# Shaping a minibinder for the BRPF3 bromodomain

The binder covers a patch on the bromodomain of human Bromodomain and PHD finger-containing protein 3 (BRPF3) where a loop bearing proline and histidine lies beside a helix with hydrophobic side chains and arginines.

Target sequence: LELMPFNVLLRTTLDLLQEKDPAHIFAEPVNLSEVPDYLEFISKPMDFSTMRRKLESHLYRTLEEFEEDFNLIVTNCMKYNAKDTIFHRAAVRLRDLGGAILRHA

Starting design, an 89-residue minibinder: SARYEFFRAAKERIREIYKNALEEGASNEEAAERLKKYFDEIIEKSGLSEEDAAFVRTVLKQLLNLVATRNLSLEQFDKLLEIVEEVFQ

Folding the sequences together gives this model.
Amino acid sequence: LELMPFNVLLRTTLDLLQEKDPAHIFAEPVNLSEVPDYLEFISKPMDFSTMRRKLESHLYRTLEEFEEDFNLIVTNCMKYNAKDTIFHRAAVRLRDLGGAILRHA
Amino acid sequence: SARYEFFRAAKERIREIYKNALEEGASNEEAAERLKKYFDEIIEKSGLSEEDAAFVRTVLKQLLNLVATRNLSLEQFDKLLEIVEEVFQ
Repeated sequence: LELMPFNVLLRTTLDLLQEKDPAHIFAEPVNLSEVPDYLEFISKPMDFSTMRRKLESHLYRTLEEFEEDFNLIVTNCMKYNAKDTIFHRAAVRLRDLGGAILRHA
Repeated sequence: SARYEFFRAAKERIREIYKNALEEGASNEEAAERLKKYFDEIIEKSGLSEEDAAFVRTVLKQLLNLVATRNLSLEQFDKLLEIVEEVFQ
């Protein structure tokens, strides 16, 4: 792990994080046609497909920039969705499991 | 809680219905419809309060929407059921 090129490290990390979203809840951007009020609550939408595009376009220069986007996936969902929903609980699980993954990256 | 005990009692049958739909090659929409029929039946028979039944219906609708729109393996469905169980705790 310590000998991995940076882009390989990020791609491996992203794959591991996405495995913790088995229901594909965070795979694609929130559909604003289906959720028209979303941007009233969420200023910077984020999802795994957007992170993958940014990674492949070499837009992440540091692990911190990558982690910031991952944290947006989690915090956006927890902010928009009530605690007693599948979506909020899925975000909590992703935060906890992803935190463990990021500590080893 | 009554919500939690309701779901715990149904979970194995819910899993079985989804597994059978996958084995039969059912579409996502058909799998969701089979689950919806089961949910409607067991909620009606449950004896849950009006408040608890409404909450259960809301959460299970979220589950149905995910089933209808995602290609979930049985293992992925099992993990989703764990999340649903946590919601009801």

The binder's third helix lies against target D84 to F87 and I25, and the following loop meets target A23 and H24. Its fourth helix reaches target P22, I86, R89, A90 and R93.

Every structure and every effect on binding described here is computed by a model rather than measured. Each mutant is made from the best design so far and compared with it, and substitutions are always in the binder.

## 1. N71->H + E86->Y

What happens when loop residue N71, grazing target H24, becomes histidine and E86, salt-bridged to target R93, becomes tyrosine? Predicted binding is far weaker, and the starting design stays. The binder cannot be placed reliably, so contacts cannot show which substitution is responsible.

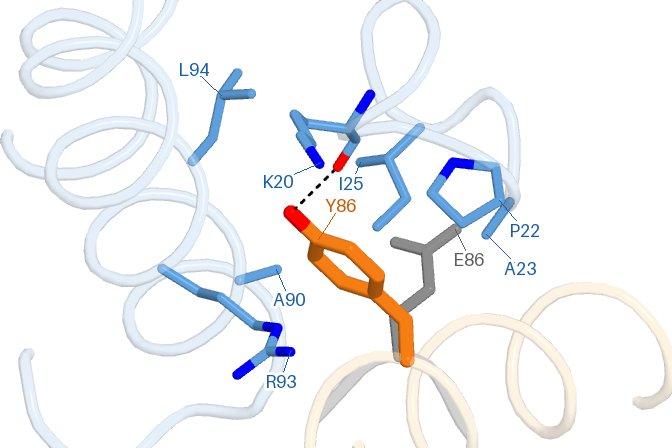
E86->Y near target P22, A90 and R93, with the old binder overlaid on the new pose, the old side chain gray, the new one orange and target residues blue. Each close-up shows one of several predicted models, with close polar atoms joined by dashes; the discussion ignores those that don't recur across predictions.

## 2. Q76->E

Q76 in helix 4 rests against target P22, so how does a similarly sized acid fare? It is predicted to improve binding slightly and is carried forward. E76 keeps that contact and adds a hydrogen bond to target H24, probably because a carboxylate is a good partner for histidine.

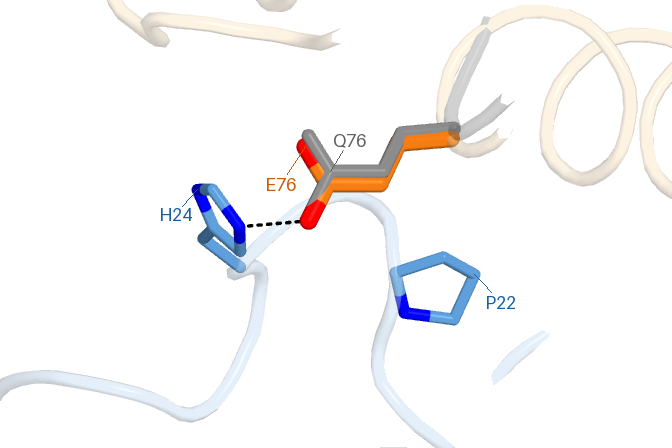
Q76->E beside target P22 and H24.

## 3. R70->F + V84->N

Loop residue R70 hydrogen-bonds to the backbone of target A23 and H24, while V84 in helix 4 touches target I86. What if they become phenylalanine and asparagine? This mutant is expected to be a far weaker binder and is dropped. Its placement is uncertain, but phenylalanine cannot make arginine's hydrogen bonds and asparagine poorly matches a hydrophobic neighbour, so either could contribute.

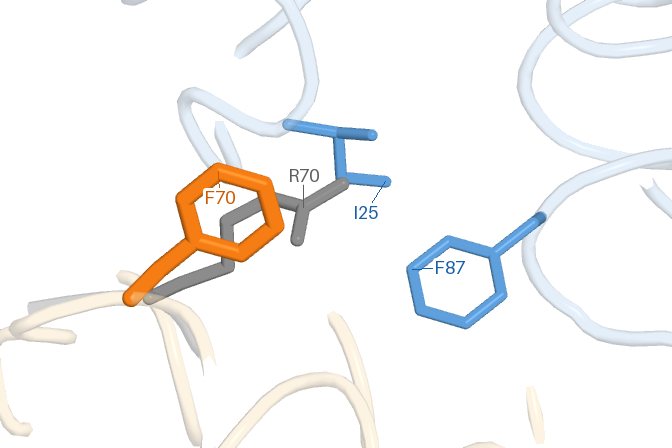
R70->F near target I25 and F87, with the old binder overlaid on the new pose.

## 4. E82->Y

What does tyrosine do in place of E82, a helix 4 residue salt-bridged to target R93? Predicted binding is about the same, so E82 stays. Y82 finds no lasting partner, and binder E86 also loses its bridge to target R93. These bridges may matter little, or new contacts with target F87 and H24 may compensate.

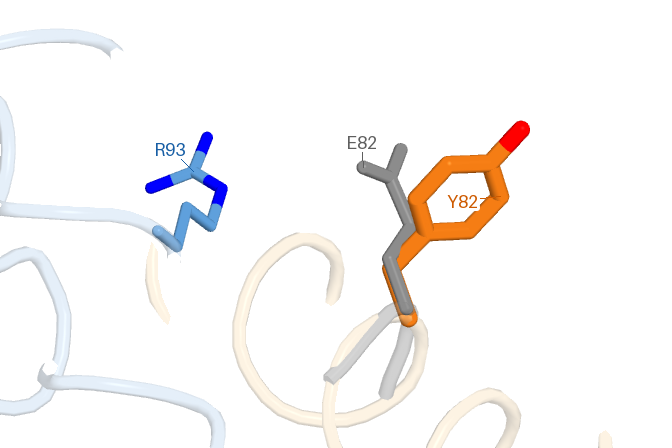
E82->Y with target R93.

## 5. N65->Y

N65 in helix 3 has no regular contact with the target, so what changes with tyrosine there? Predicted binding is stronger, and Y65 joins the best design so far. It lies against target E34 and hydrogen-bonds to it, while binder L66 gains contact with target F87. The longer side chain seems to span a gap that asparagine cannot.

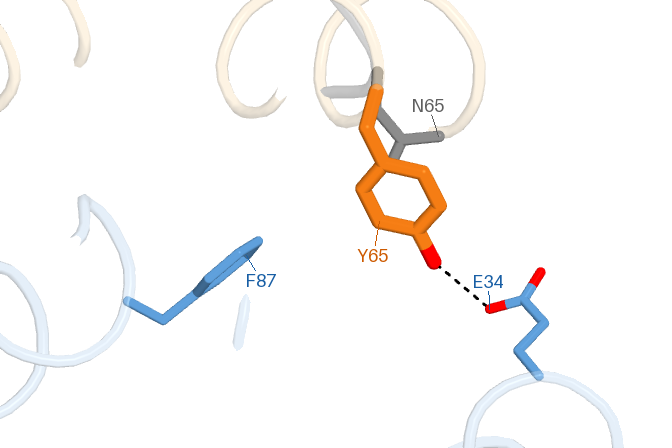
N65->Y with target E34 and F87.

## 6. L80->W

How does tryptophan fare at L80, where helix 4 touches target A23? It is predicted to impair binding greatly, and leucine stays. W80 reaches target P22, A23, I25, I86 and A90, but helix 3 loses contacts, including the hydrogen bond from Y65 to target E34. The bulky ring probably wedges its neighbours out of position.

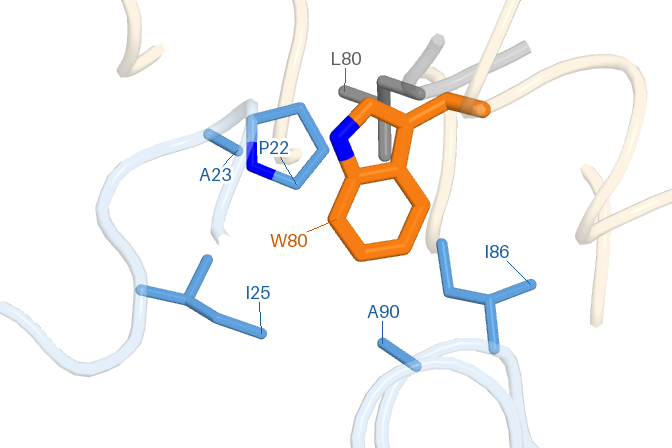
L80->W among target P22, A23, I25, I86 and A90.

## 7. E76->L

E76 touches target P22 and hydrogen-bonds to target H24. What if it becomes leucine? Predicted binding is much weaker, so E76 is retained. Leucine touches both residues but cannot form the bond, and binder I83 and V87 lose contact with target I86. The polar link may help seat helix 4.

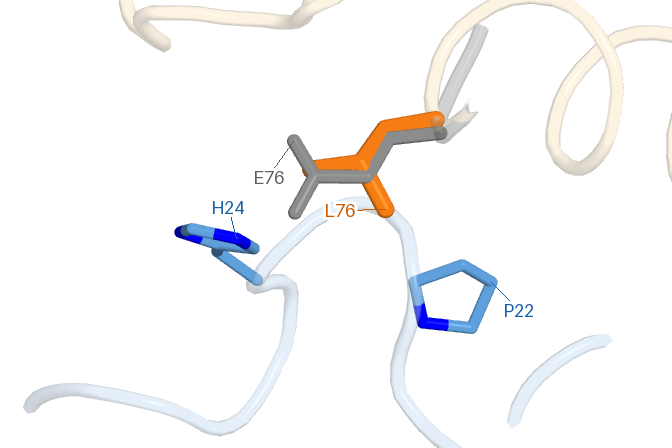
E76->L beside target P22 and H24.

## 8. I83->W

I83 in helix 4 nestles among target I86, R89, A90 and R93. What does tryptophan do here? The mutant is expected to be a far weaker binder and is discarded. W83 still meets target R93 but otherwise lies against target P22, A23 and I25, and binder Y65 loses its hydrogen bond. The ring apparently does not fit isoleucine's niche.

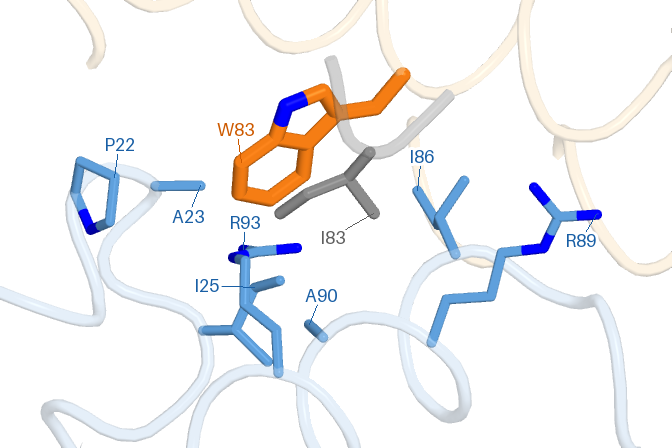
I83->W with target P22, A23, I25, I86, R89, A90 and R93.

## 9. E76->W

What if tryptophan replaces E76, which touches target P22 and bonds to target H24? The substitution is predicted to impair binding severely and is not kept. W76 touches target D21, P22 and H24, but the hydrogen bonds from binder positions 76 and 65 disappear. Added surface seems a poor exchange for them.

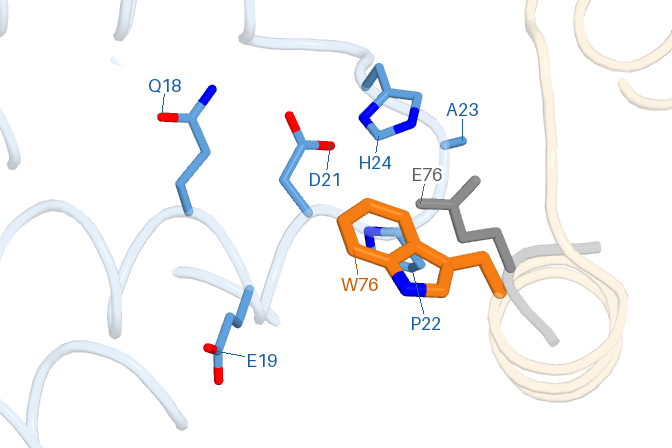
E76->W near target D21, P22, A23 and H24.

## 10. L66->I + I83->Q

L66 in helix 3 contacts target I25 and F87, and I83 contacts target I86, R89, A90 and R93. How do isoleucine and glutamine compare? Predicted binding is far weaker, and neither is kept. I66 retains the same partners, whereas Q83 only brushes target A23, I25 and R93. Lost hydrophobic packing at 83 is the likelier cause, though the pair does not isolate it.

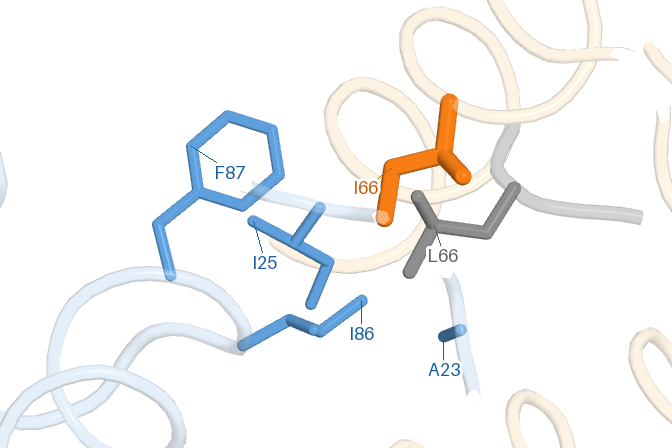
L66->I with target A23, I25, I86 and F87.

## 11. Y65->V

What follows when Y65, hydrogen-bonded to target E34, becomes valine? The mutant is expected to be a slightly weaker binder, so tyrosine stays. V65 makes no lasting contact, which supports the idea that this position needs reach and a polar tip.

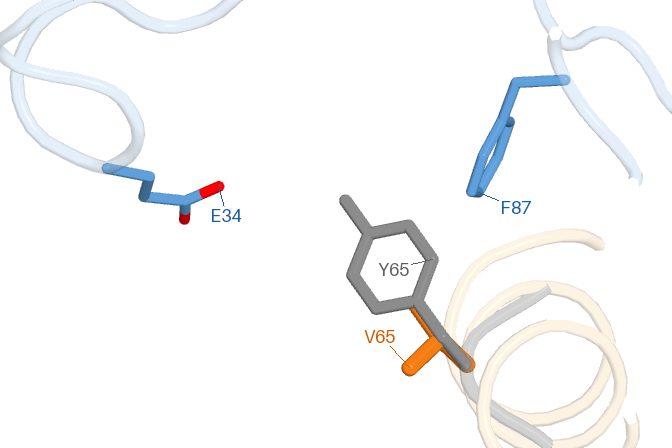
Y65->V with target E34 and F87.

## 12. I83->K

How does lysine fare in place of I83, amid target I86, R89, A90 and R93? Predicted binding is weaker, and I83 remains. K83 puts a positive charge near target R93, the binder shifts, and its Y65 loses the bond to target E34. Repulsion and lost hydrophobic packing probably both contribute.

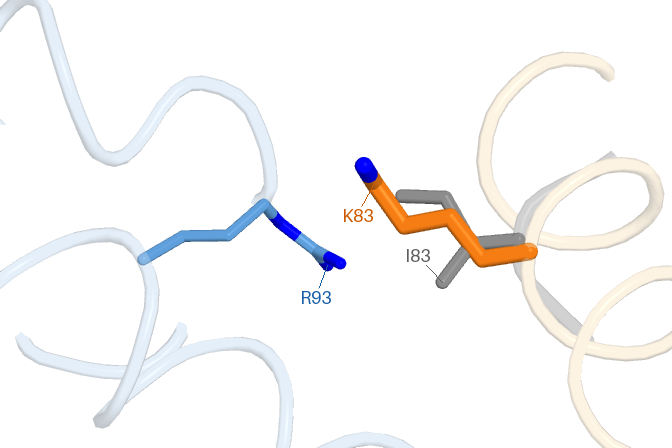
I83->K near target R93, with the old binder overlaid on the new pose.

## 13. L72->I + E82->D

Loop residue L72 touches target A23, and E82 pairs with target R93. What do isoleucine and aspartate change? Predicted binding is essentially unchanged, and the pair is not adopted. I72 keeps its partner, while the shorter D82 loses its bridge, again suggesting that this bridge is dispensable.

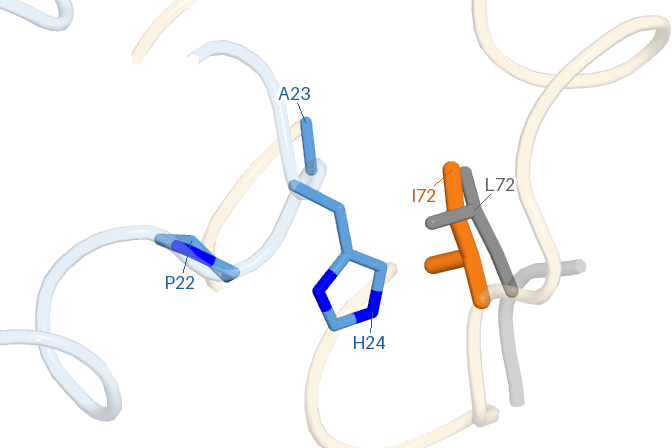
L72->I beside target P22, A23 and H24.

## 14. L72->M + K79->E

What if L72, against target A23, becomes methionine while K79 in helix 4, against target P22, becomes glutamate? Together they are predicted to improve binding, giving a new best design so far. Both contacts persist, and E79 takes over from binder E82 in bridging to target R93. Binder E86 now pairs with target R89, and N71 gains a backbone hydrogen bond to target H24. Reversing the charge near an arginine plausibly helps, but neither substitution is tested alone.

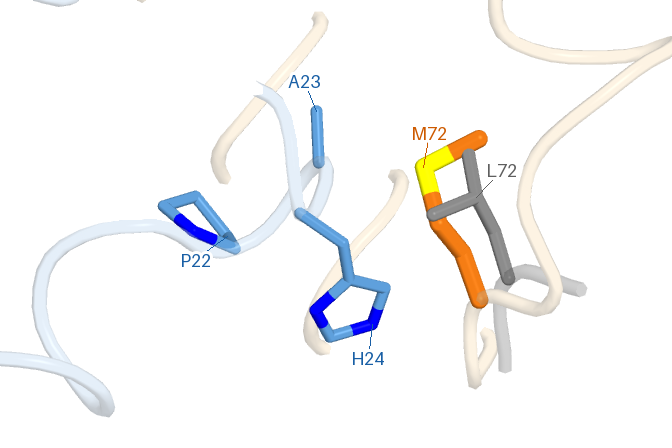
L72->M beside target P22, A23 and H24.

## 15. L63->V + E79->Q

L63 in helix 3 grazes target I86, while E79 touches target P22 and pairs with target R93. How do valine and glutamine fare? Predicted binding holds about level, so L63 and E79 stay. V63 remains marginal, and Q79 keeps both partners, now hydrogen-bonding to the arginine. A neutral polar group may therefore suffice at 79.

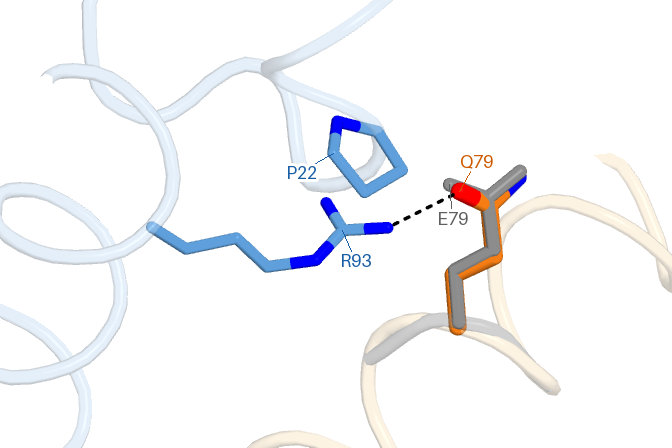
E79->Q with target P22 and R93.

## 16. M72->H + E76->M

M72 rests on target A23, and E76 touches target P22 and bonds to target H24. What happens with histidine and methionine? This mutant is expected to be a much weaker binder and is set aside. H72 hardly reaches the target, M76 touches target H24 without a hydrogen bond, and helix 3 loses contacts. The result fits the earlier nonpolar substitutions at 76, although H72 may share the responsibility.

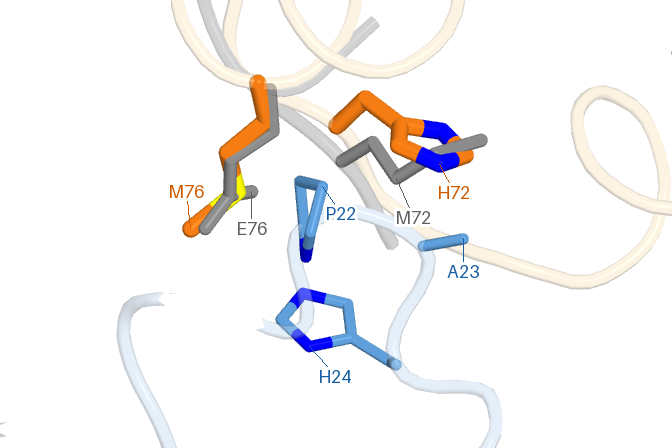
M72->H + E76->M with target P22, A23 and H24.

## 17. N71->H

N71 makes a backbone hydrogen bond to target H24, so what does histidine alone do here? Predicted binding is much the same, and N71 stays. H71 keeps the bond, presumably because it does not depend on the side chain. This points toward E86->Y as the problem in the first mutant, though the surrounding design has since changed.

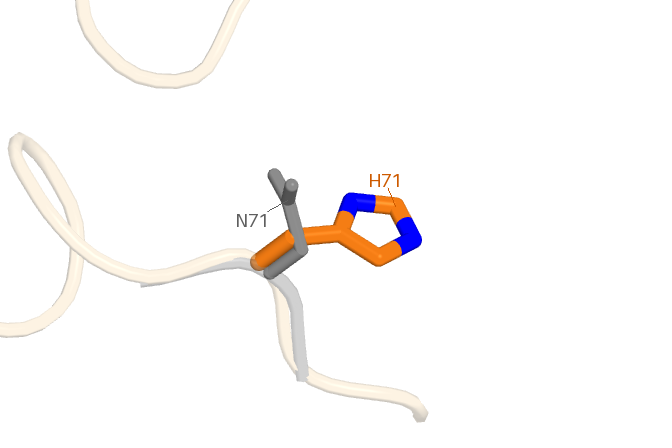
N71->H, with no target residue near enough to be drawn.

## 18. E76->L

With M72 and E79 now in the binder, how does leucine fare in place of E76, which touches target P22 and bonds to target H24? Predicted binding is slightly weaker, and glutamate stays. L76 keeps the proline contact but loses the hydrogen bond. The penalty is smaller than before, perhaps because the newer links to target R93 and H24 steady this region.

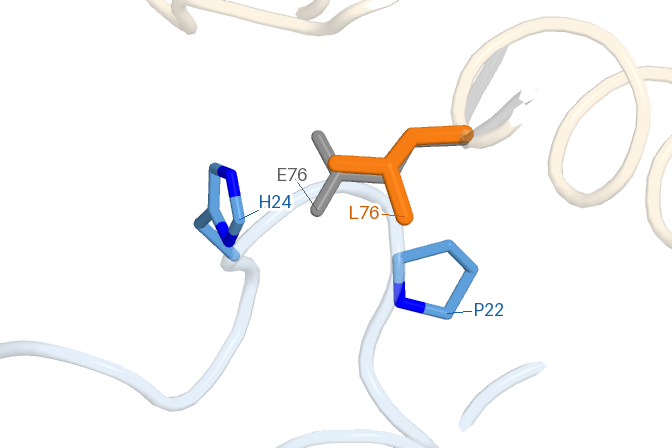
E76->L with target P22 and H24.

## 19. L66->W + I83->D

L66 lies against target I25 and F87, and I83 against target R89, A90 and R93. What do tryptophan and aspartate bring? They are predicted to impair binding greatly and are rejected. No dependable arrangement of the complex emerges, so crowding at 66 and a buried charge at 83 are only possible explanations.

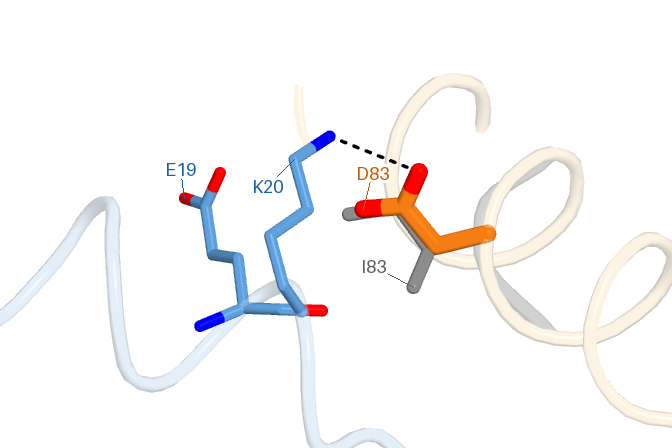
I83->D near target E19 and K20, with the old binder overlaid on the new pose.

## The final design

The overall best carries Q76->E + N65->Y + L72->M + K79->E. It is expected to be a far stronger binder than the starting design, and its interface is modelled with confidence.

Final sequence: SARYEFFRAAKERIREIYKNALEEGASNEEAAERLKKYFDEIIEKSGLSEEDAAFVRTVLKQLLYLVATRNMSLEEFDELLEIVEEVFQ

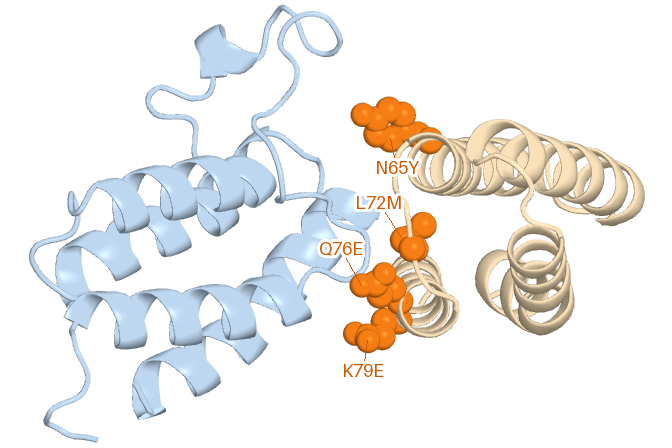
The final complex, with the target pale blue, the binder pale orange and side chains that differ from the start as orange spheres.

## What this target wants from a binder

The predictions favor a centre of medium-sized hydrophobic side chains: binder I83 against target R89, A90 and R93, L80 against target A23, and L66 against target I25 and F87. Binder V59, Q62, V84 and V87 surround target I86, and R70 bonds to the target loop's backbone, though none of these is tested alone.

Around this centre, they favor well-placed polar groups: tyrosine at binder position 65 reaching target E34, and glutamate at 76 bonding to target H24. Glutamate or glutamine at 79 suits target R93, alongside methionine at 72 on target A23. Binder positions 71 and 82 tolerate the changes tried.

The predictions argue against tryptophan at 80 or 83, polar or charged residues at 83, and nonpolar residues at 76. A larger side chain can touch more of this target and still weaken predicted binding, so fit appears to matter more than bulk.